Redesigning a minibinder against a bacterial virulence factor domain

The starting design was a 93-residue minibinder that laid its β-strands and their connecting loops against a bacterial virulence factor domain-containing protein.

The target sequence, possibly a single domain of that protein: MKQITIYWRDIPSQIILKKGRTKTKKLLSPRFQKAIDRAAMRAGKGGSKAYIEEWRRATIEIDNASDPSEIVLSEVLAIESRYSDSDLEALIRNKGVAPTTPPAHSNTSFIGGTRT

The starting binder: QVERLFEENDWVFAELDDEDIYLRVAESRRPLRDPDGDEARRIVEFSLDDDDADDVDVDVRYMYPDDPDRVGVEEYRIPKREFRRIVRRNERR

In silico complex, binder last:
């Protein structure tokens, strides 16, 4: 089973679980979309093309036989607990980019197939 | 009806289409009035669950040039036939 987290730059937006042909999706709470919108405005990415180019995904394999709906809810709550409102404010002030960057491009995939 | 949101402006479109995510985003070329009467740029984002879904999720966002920390969001769910009409009418851009 694959777990996919959708980000705008470094701000998470939603989780997708893929099990065979079945997808189970859940958006994070509205504060995350609001943070993305504010970060995009600060970054000068208010235009539709510039905004859309910054979406990315992170994919992990998970080994869990539980109901996908229960798994996705649990993962949403886990991610939401990792981001306080002040963490989101810091991301917004830095235009959606986390203040400390891990080794660039080591094992993170990009949305839009730029690195197919 | 989301289609009415497109009657009063010219629109710029962009699309993200990959294995996991499909988005089509439209942005008004000129400022327009939000529901409270304030000038804003309207951004309409369409997302599909999959190709077989009967409905399309729509987020209507308002971005304010004089207050970049203010963002208004309205959420809709429309039939795919309405989405196709909107795209057809506006795809000439």
């Amino acid at each position: 089973m694959k777990q996919i987290t959708i980000y705008w730059r470094d701000i998470p937006s939603q989780i997708i679980l893929k099990k065979g042909r079945t997808k189970t999706k859940k958006l994070l709470s509205p504060r995350f979309q609001k943070a993305i919108d504010r970060a995009a405005m600060r970054a000068g990415k208010g235009g539709s093309k510039a905004y859309i180019e910054e979406w990315r995904r992170a994919t992990i394999e998970i080994d869990n036989a539980s109901d996908p709906s229960e798994i996705v809810l649990s993962e949403v709550l886990a991610i939401e607990s990792r981001y306080s409102d002040s963490d989101l404010e810091a991301l917004i002030r830095n235009k959606g980019v986390a203040p400390t960057t891990p080794p660039a491009h080591s094992n993170t995939s990009f949305i839009g197939g730029t690195r197919t | 009806q989301v289609e009415r949101l497109f009657e009063e402006n010219d629109w710029v479109f962009a699309e993200l289409d990959d294995e996991d995510i499909y988005l089509r985003v439209a942005e008004s070329r000129r400022p327009l009035r939000d529901p409270d009467g304030d000038e804003a740029r309207r951004i309409v984002e369409f997302s599909l669950d999959d190709d077989d879904a009967d409905d399309v999720d729509v987020d209507v966002r308002y971005m304010y040039p004089d207050d970049p920390d203010r963002v208004g969001v309205e959420e809709y769910r429309i039939p795919k036939r309405e989405f196709r009409r909107i795209v057809r009418r506006n795809e000439r851009r």

All structures and outcomes here were computed by a structure prediction model rather than measured, and real binding may differ.

In the middle of the interface, binder A14, L16, L23 and V25 covered a patch formed by target S48, Y51, I52 and W55. On one side, binder D18, E19 and D20 made salt bridges to target K18 and R57. On the other, binder R61 paired with target D37, and binder D69 with target R38 and R42. Each variant was built on the working design, the best so far, and compared with it.

The first variant was I21L+E45T+E75M. Binder I21, on strand 2, only grazed target I6 and I111, binder E45 hydrogen-bonded to target Y51, and binder E75 had no steady partner. The variant outperformed the start in silico and became the working design. The leucine settled against target W55 and F110, while the other new residues made no lasting contact. Better packing against aromatic rings is a plausible reason, but it cannot be separated from the removal of the glutamates.

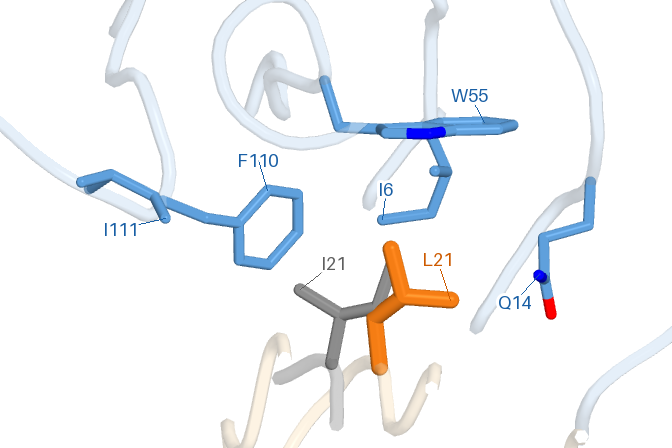
I21L, with the old side chain in gray, the new one in orange, and target residues including I6, W55, F110 and I111 in blue. These views use one predicted model apiece and draw its polar contacts as dashes; the description keeps to bonds found in a majority of the models.

Next came A14R+S47N. Binder A14, on strand 1, lay against target S48, K49 and I52, whereas the binder's loop residue S47 had no stable contact. The pair ranked higher and was kept. The arginine stayed against target S48 and K49 and hydrogen-bonded to that serine, which lost its backbone bond with binder V12. Since the asparagine merely brushed target L27, the arginine seems the likelier contributor, though it was not tested alone.

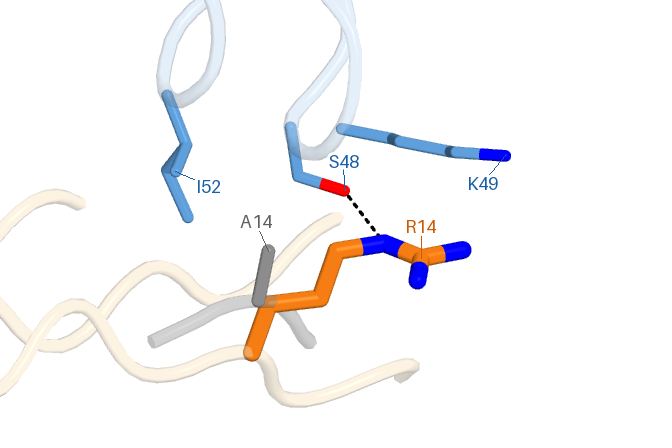
A14R beside target S48, K49 and I52.

D18Y replaced a strand 1 aspartate that formed a salt bridge with target R57 and touched target I111. Predicted binding was far weaker. The tyrosine found no steady partner, and binder L16 and L21 also lost touch with target I111. A useful charge pair had apparently been given up for nothing in return.

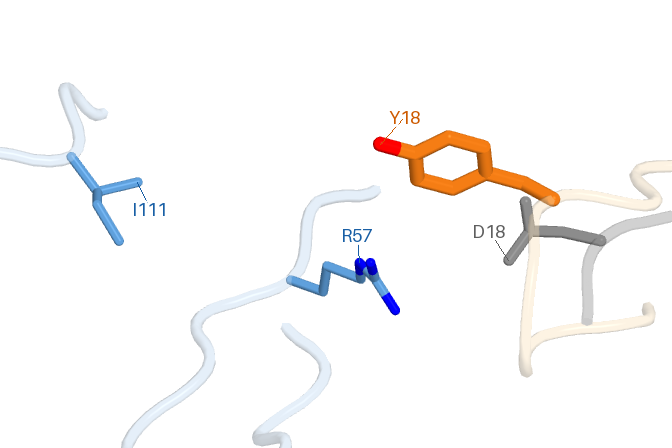
D18Y with target R57 and I111.

R61N shortened the strand 5 arginine, which then rested against target D37 and Y51 and hydrogen-bonded to the backbone of target G46. This variant ranked far lower. The asparagine retained only the contact with target D37, suggesting that it lacked the reach to span the site, as well as the charge to complement that aspartate.

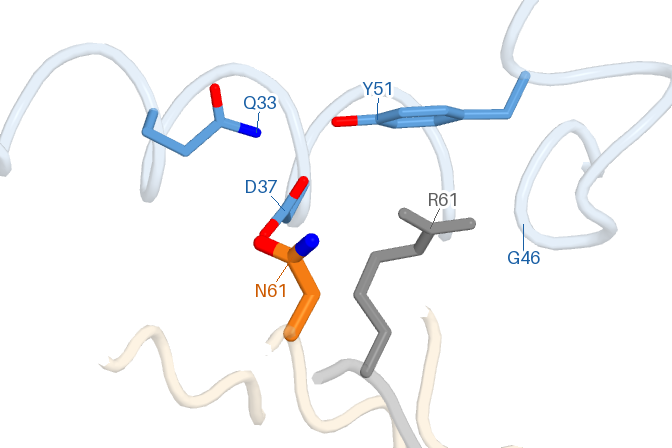
R61N among target Q33, D37, G46 and Y51.

R61Q put a longer amide in place of the same arginine, with its contacts to target D37, G46 and Y51. It underperformed by a wide margin in silico. Glutamine likewise touched only target D37, so an extra methylene was evidently no substitute for arginine's full length and charged tip.

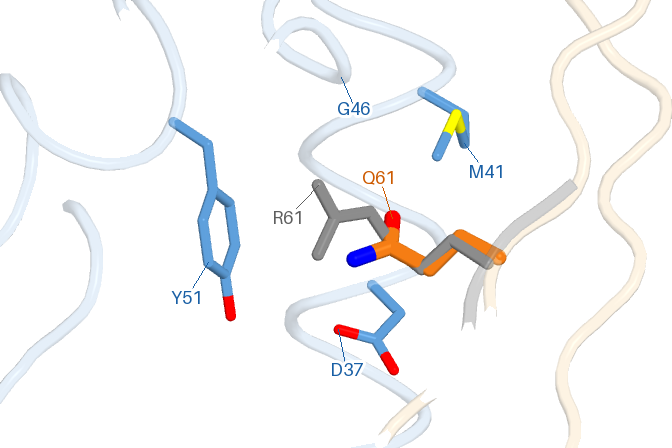
R61Q among target D37, M41, G46 and Y51.

E19L altered a loop glutamate that had a salt bridge to target K18 and a backbone hydrogen bond to target K23. The result ranked much lower. The leucine lay against target W55 and R57 instead, and nearby binder residues let go of target I111. The new nonpolar contact probably could not repay the loss of the loop's polar attachments.

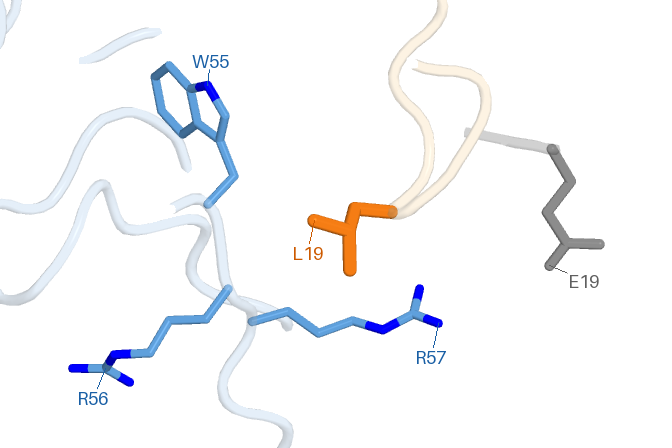
E19L near target W55, R56 and R57, with the old binder laid onto the new pose.

I43K+D59F changed strands 4 and 5. Binder I43 scarcely reached target G46, and binder D59 hydrogen-bonded to target Q33 while sitting near the like charge of target D37. Modelled binding was far weaker. The lysine bonded to the backbone of target G46 and met target Y51, and the phenylalanine reached target L27, but binder E19 lost its salt bridge to target K18. The local contacts looked reasonable and did not reveal which change was responsible.

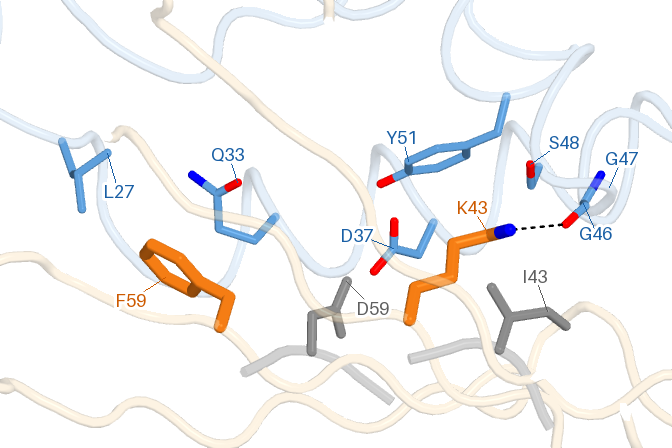
I43K+D59F with target residues including L27, Q33, D37, G46 and Y51.

I43M changed only the isoleucine that skimmed target G46. It ranked higher and joined the working design. The methionine lay against target S48 and Y51, presumably because a flexible, unbranched side chain could reach a surface that isoleucine could not. Lysine had also reached that tyrosine, but it carried a charge and came with a second change.

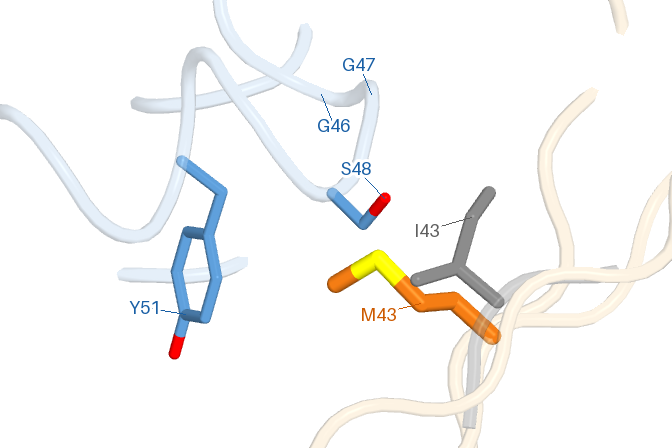
I43M beside target G46, G47, S48 and Y51.

M63V shortened a strand 5 methionine that touched target M41 and G46. The variant underperformed heavily in silico. Valine held on to target M41 alone, and binder V71 came away from target D37. A short, branched side chain seemed unable to cover this stretch of the target.

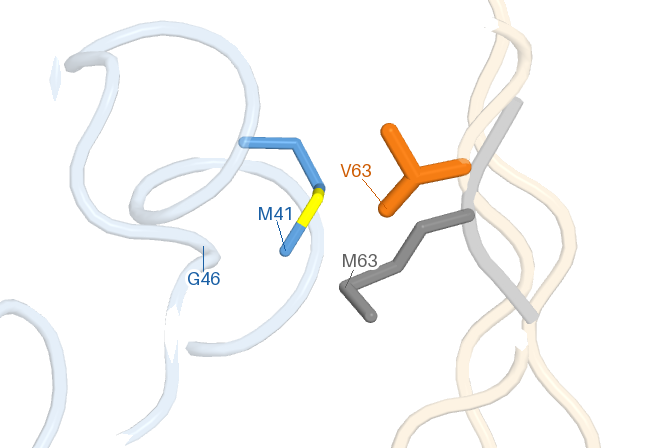
M63V with target M41 and G46.

D20E+V71E involved loops on opposite sides of the interface. Binder D20 touched target I16 and paired with target K18 and R57, while binder V71 sat against target D37, R38 and M41. Predicted binding was much weaker. Binder E20 kept the salt bridges and E71 added others to target R38 and R42, so the new contacts hardly explain the result. One possibility is that a carboxylate was costly where valine had lain against the target's acidic D37.

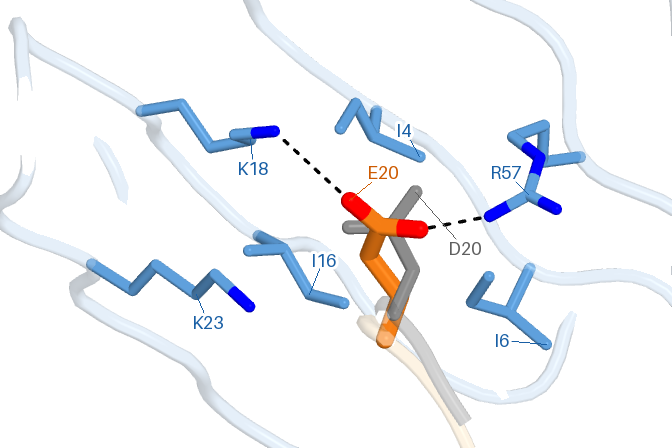
D20E with target residues including I4, I16, K18 and R57.

In L16I+E19W+R61I, the old leucine touched target W55, I111 and G112, the glutamate held target K18 and K23, and the arginine engaged target D37, M41 and G46. The combination ranked far lower. Binder I16 still met target I52 and W55, but the tryptophan only grazed target R57, and binder I61 touched target D37 with no charge to offer. The lost polar interactions were the likely cost, in line with the single changes at binder positions 19 and 61.

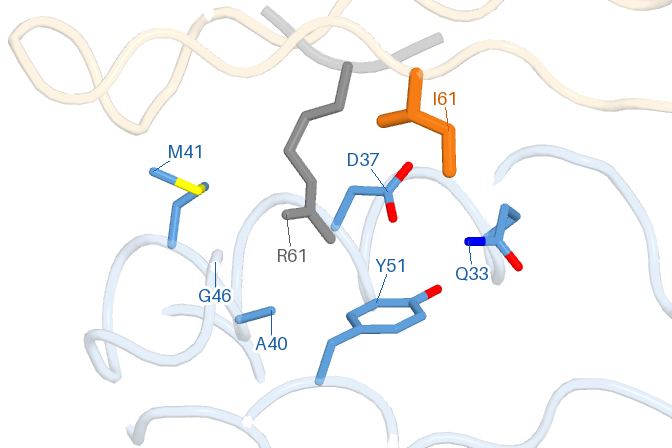
R61I among target residues including Q33, D37, M41, G46 and Y51.

V25N+M75T made two nonpolar residues polar. Binder V25 contacted target S48, and M75, on the binder's strand 6, had by now settled against target P30, Q33 and K34. Computed binding was far weaker. The pose shifted, the asparagine just brushed target W55, the threonine had no steady contact, and binder R14 lost its hold on target S48 and K49. Either nonpolar side chain, or both, may have helped seat the strands.

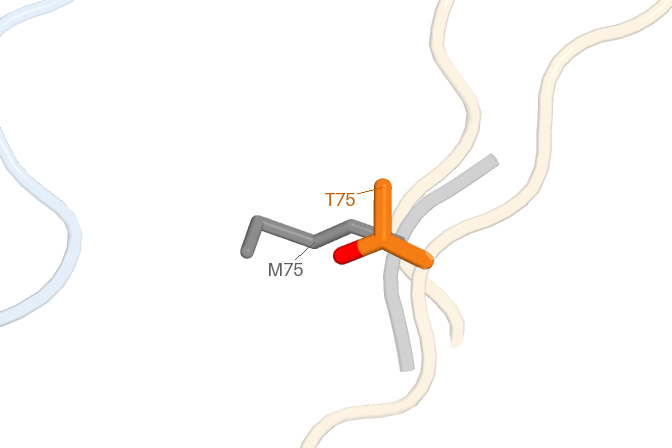
M75T, with the old binder laid onto the new pose and no target residue close enough to draw.

D59I replaced the strand 5 aspartate that lay against target Q33, close to target D37. It outperformed the working design in silico and was carried forward. The isoleucine contacted target L27 and Q33, while binder L16 traded target W55 and I111 for I52. Relief of charge repulsion together with added nonpolar contact is a reasonable explanation. Phenylalanine had removed the same charge, so its bulk or the accompanying I43K may have outweighed that benefit.

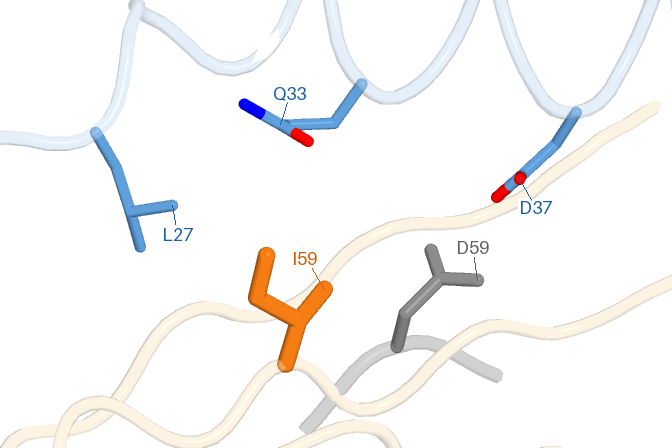
D59I with target L27, Q33 and D37.

L23V+N47A+V71L followed. Binder L23 rested on target W55, binder N47 lightly touched target K25, and binder V71 lay along target K34, D37 and R38. This variant ranked much lower. The new valine no longer reached target W55, the alanine made no stable contact, and the new leucine lost target K34. Shortening the side chain over the tryptophan may have mattered, but the changes were not separated.

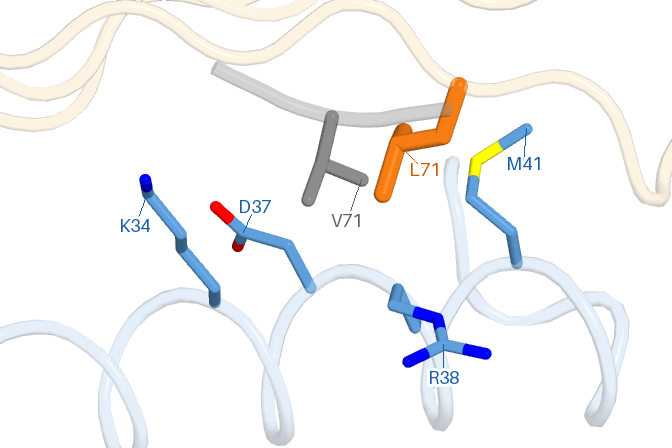
V71L beside target K34, D37, R38 and M41.

D49N neutralized a loop aspartate that formed salt bridges with target K23 and K25. Predicted binding was weaker, though the drop was smaller than the earlier ones. The asparagine still touched target K25, but the salt bridges were gone. Because the two side chains are nearly the same shape, the charge was probably what counted.

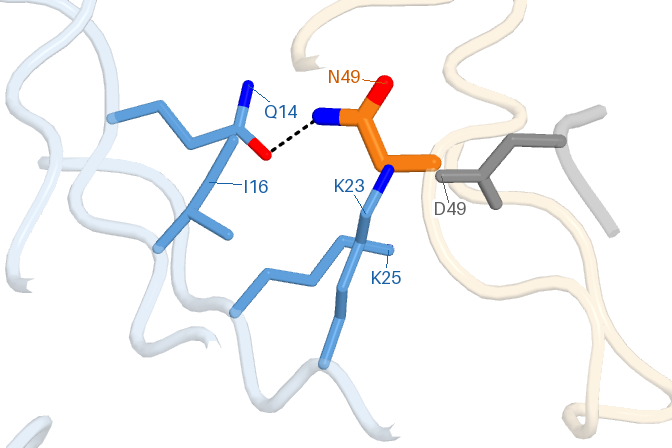
D49N with target Q14, I16, K23 and K25.

Y22E+M63E+V71R introduced three charges. Binder Y22 had no steady partner, binder M63 covered target D37, M41, G46 and Y51, and binder V71 touched target K34, D37 and R38. The variant greatly underperformed in silico. The binder took a different pose, with neither glutamate engaged and the arginine against target W55. Charging the nonpolar positions 63 and 71 may have made the original fit unfavorable.

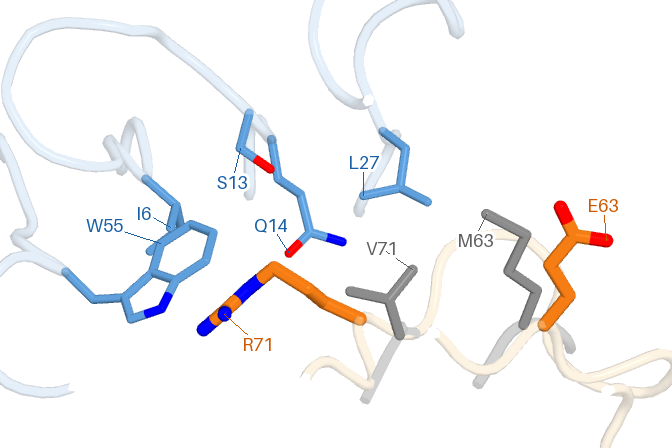
V71R and M63E with target residues including I6, L27 and W55, the old binder laid onto the new pose.

D49E+R61L lengthened the aspartate paired with target K23 and K25, and replaced the arginine that now hydrogen-bonded to target Q33 and Y51 and paired with target D37. It ranked far lower. The binder could not be placed reliably, so no new contacts could be read. Loss of the arginine is the natural suspect given its other replacements, although D49E may have contributed.

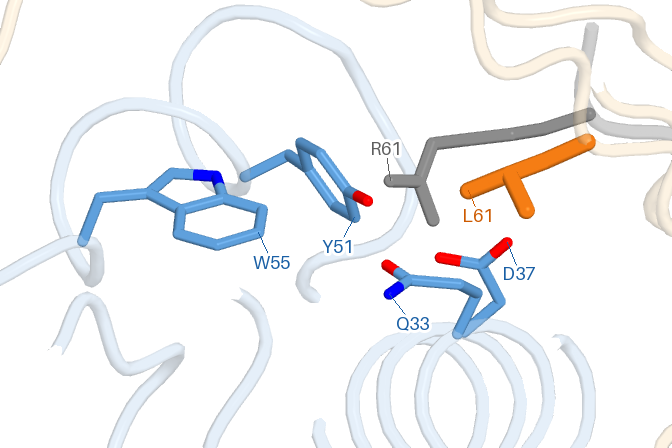
R61L near target Q33, D37, Y51 and W55, with the variant laid onto the earlier design's pose.

The best design overall was therefore the one completed by D59I, carrying A14R+I21L+I43M+E45T+S47N+D59I+E75M. It ranked far higher than the start, and its interface was predicted with confidence.

Its sequence: QVERLFEENDWVFRELDDEDLYLRVAESRRPLRDPDGDEARRMVTFNLDDDDADDVDVIVRYMYPDDPDRVGVEMYRIPKREFRRIVRRNERR

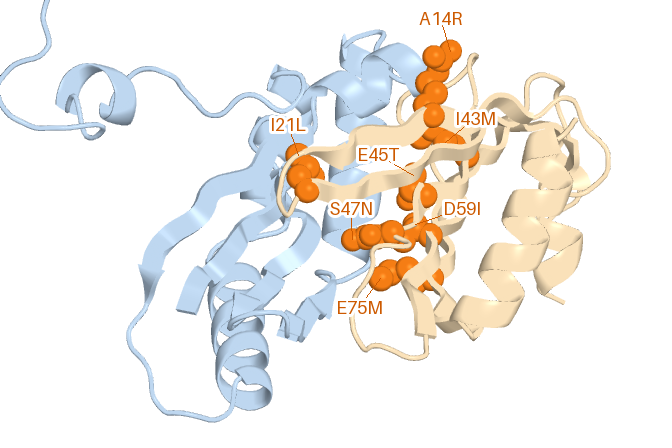
The whole final complex, with the target in pale blue, the binder in pale orange and the side chains that differ from the start as orange spheres.

Against this target, the predictions favored nonpolar side chains with enough reach across the binder's strands. Leucines at binder positions 21 and 23 covered target W55, binder L16 and V25 met target I52, and a methionine at 43 reached target Y51. Binder I59 and M75 lay against target L27, while binder M63 and V71 covered the target helix around D37 and M41. Among these, single changes supported methionine at 43 and 63 and isoleucine at 59.

The clearest polar preference was for arginine at binder position 61, tying together target Q33, D37 and Y51, since every variant that replaced it ranked far lower. Binder R14 and E27 supplied hydrogen bonds to target S48. Around the rim, the predictions favored keeping the acidic residues at binder positions 18, 19 and 49, facing the basic surface of target K18, K23, K25 and R57, with binder D20, D51 and D69 adding further salt bridges. They argued against neutralizing that rim, shortening the nonpolar side chains or leaving an acid beside target D37, and, less directly, against placing charges at binder positions 63 and 71, even where a new salt bridge could form.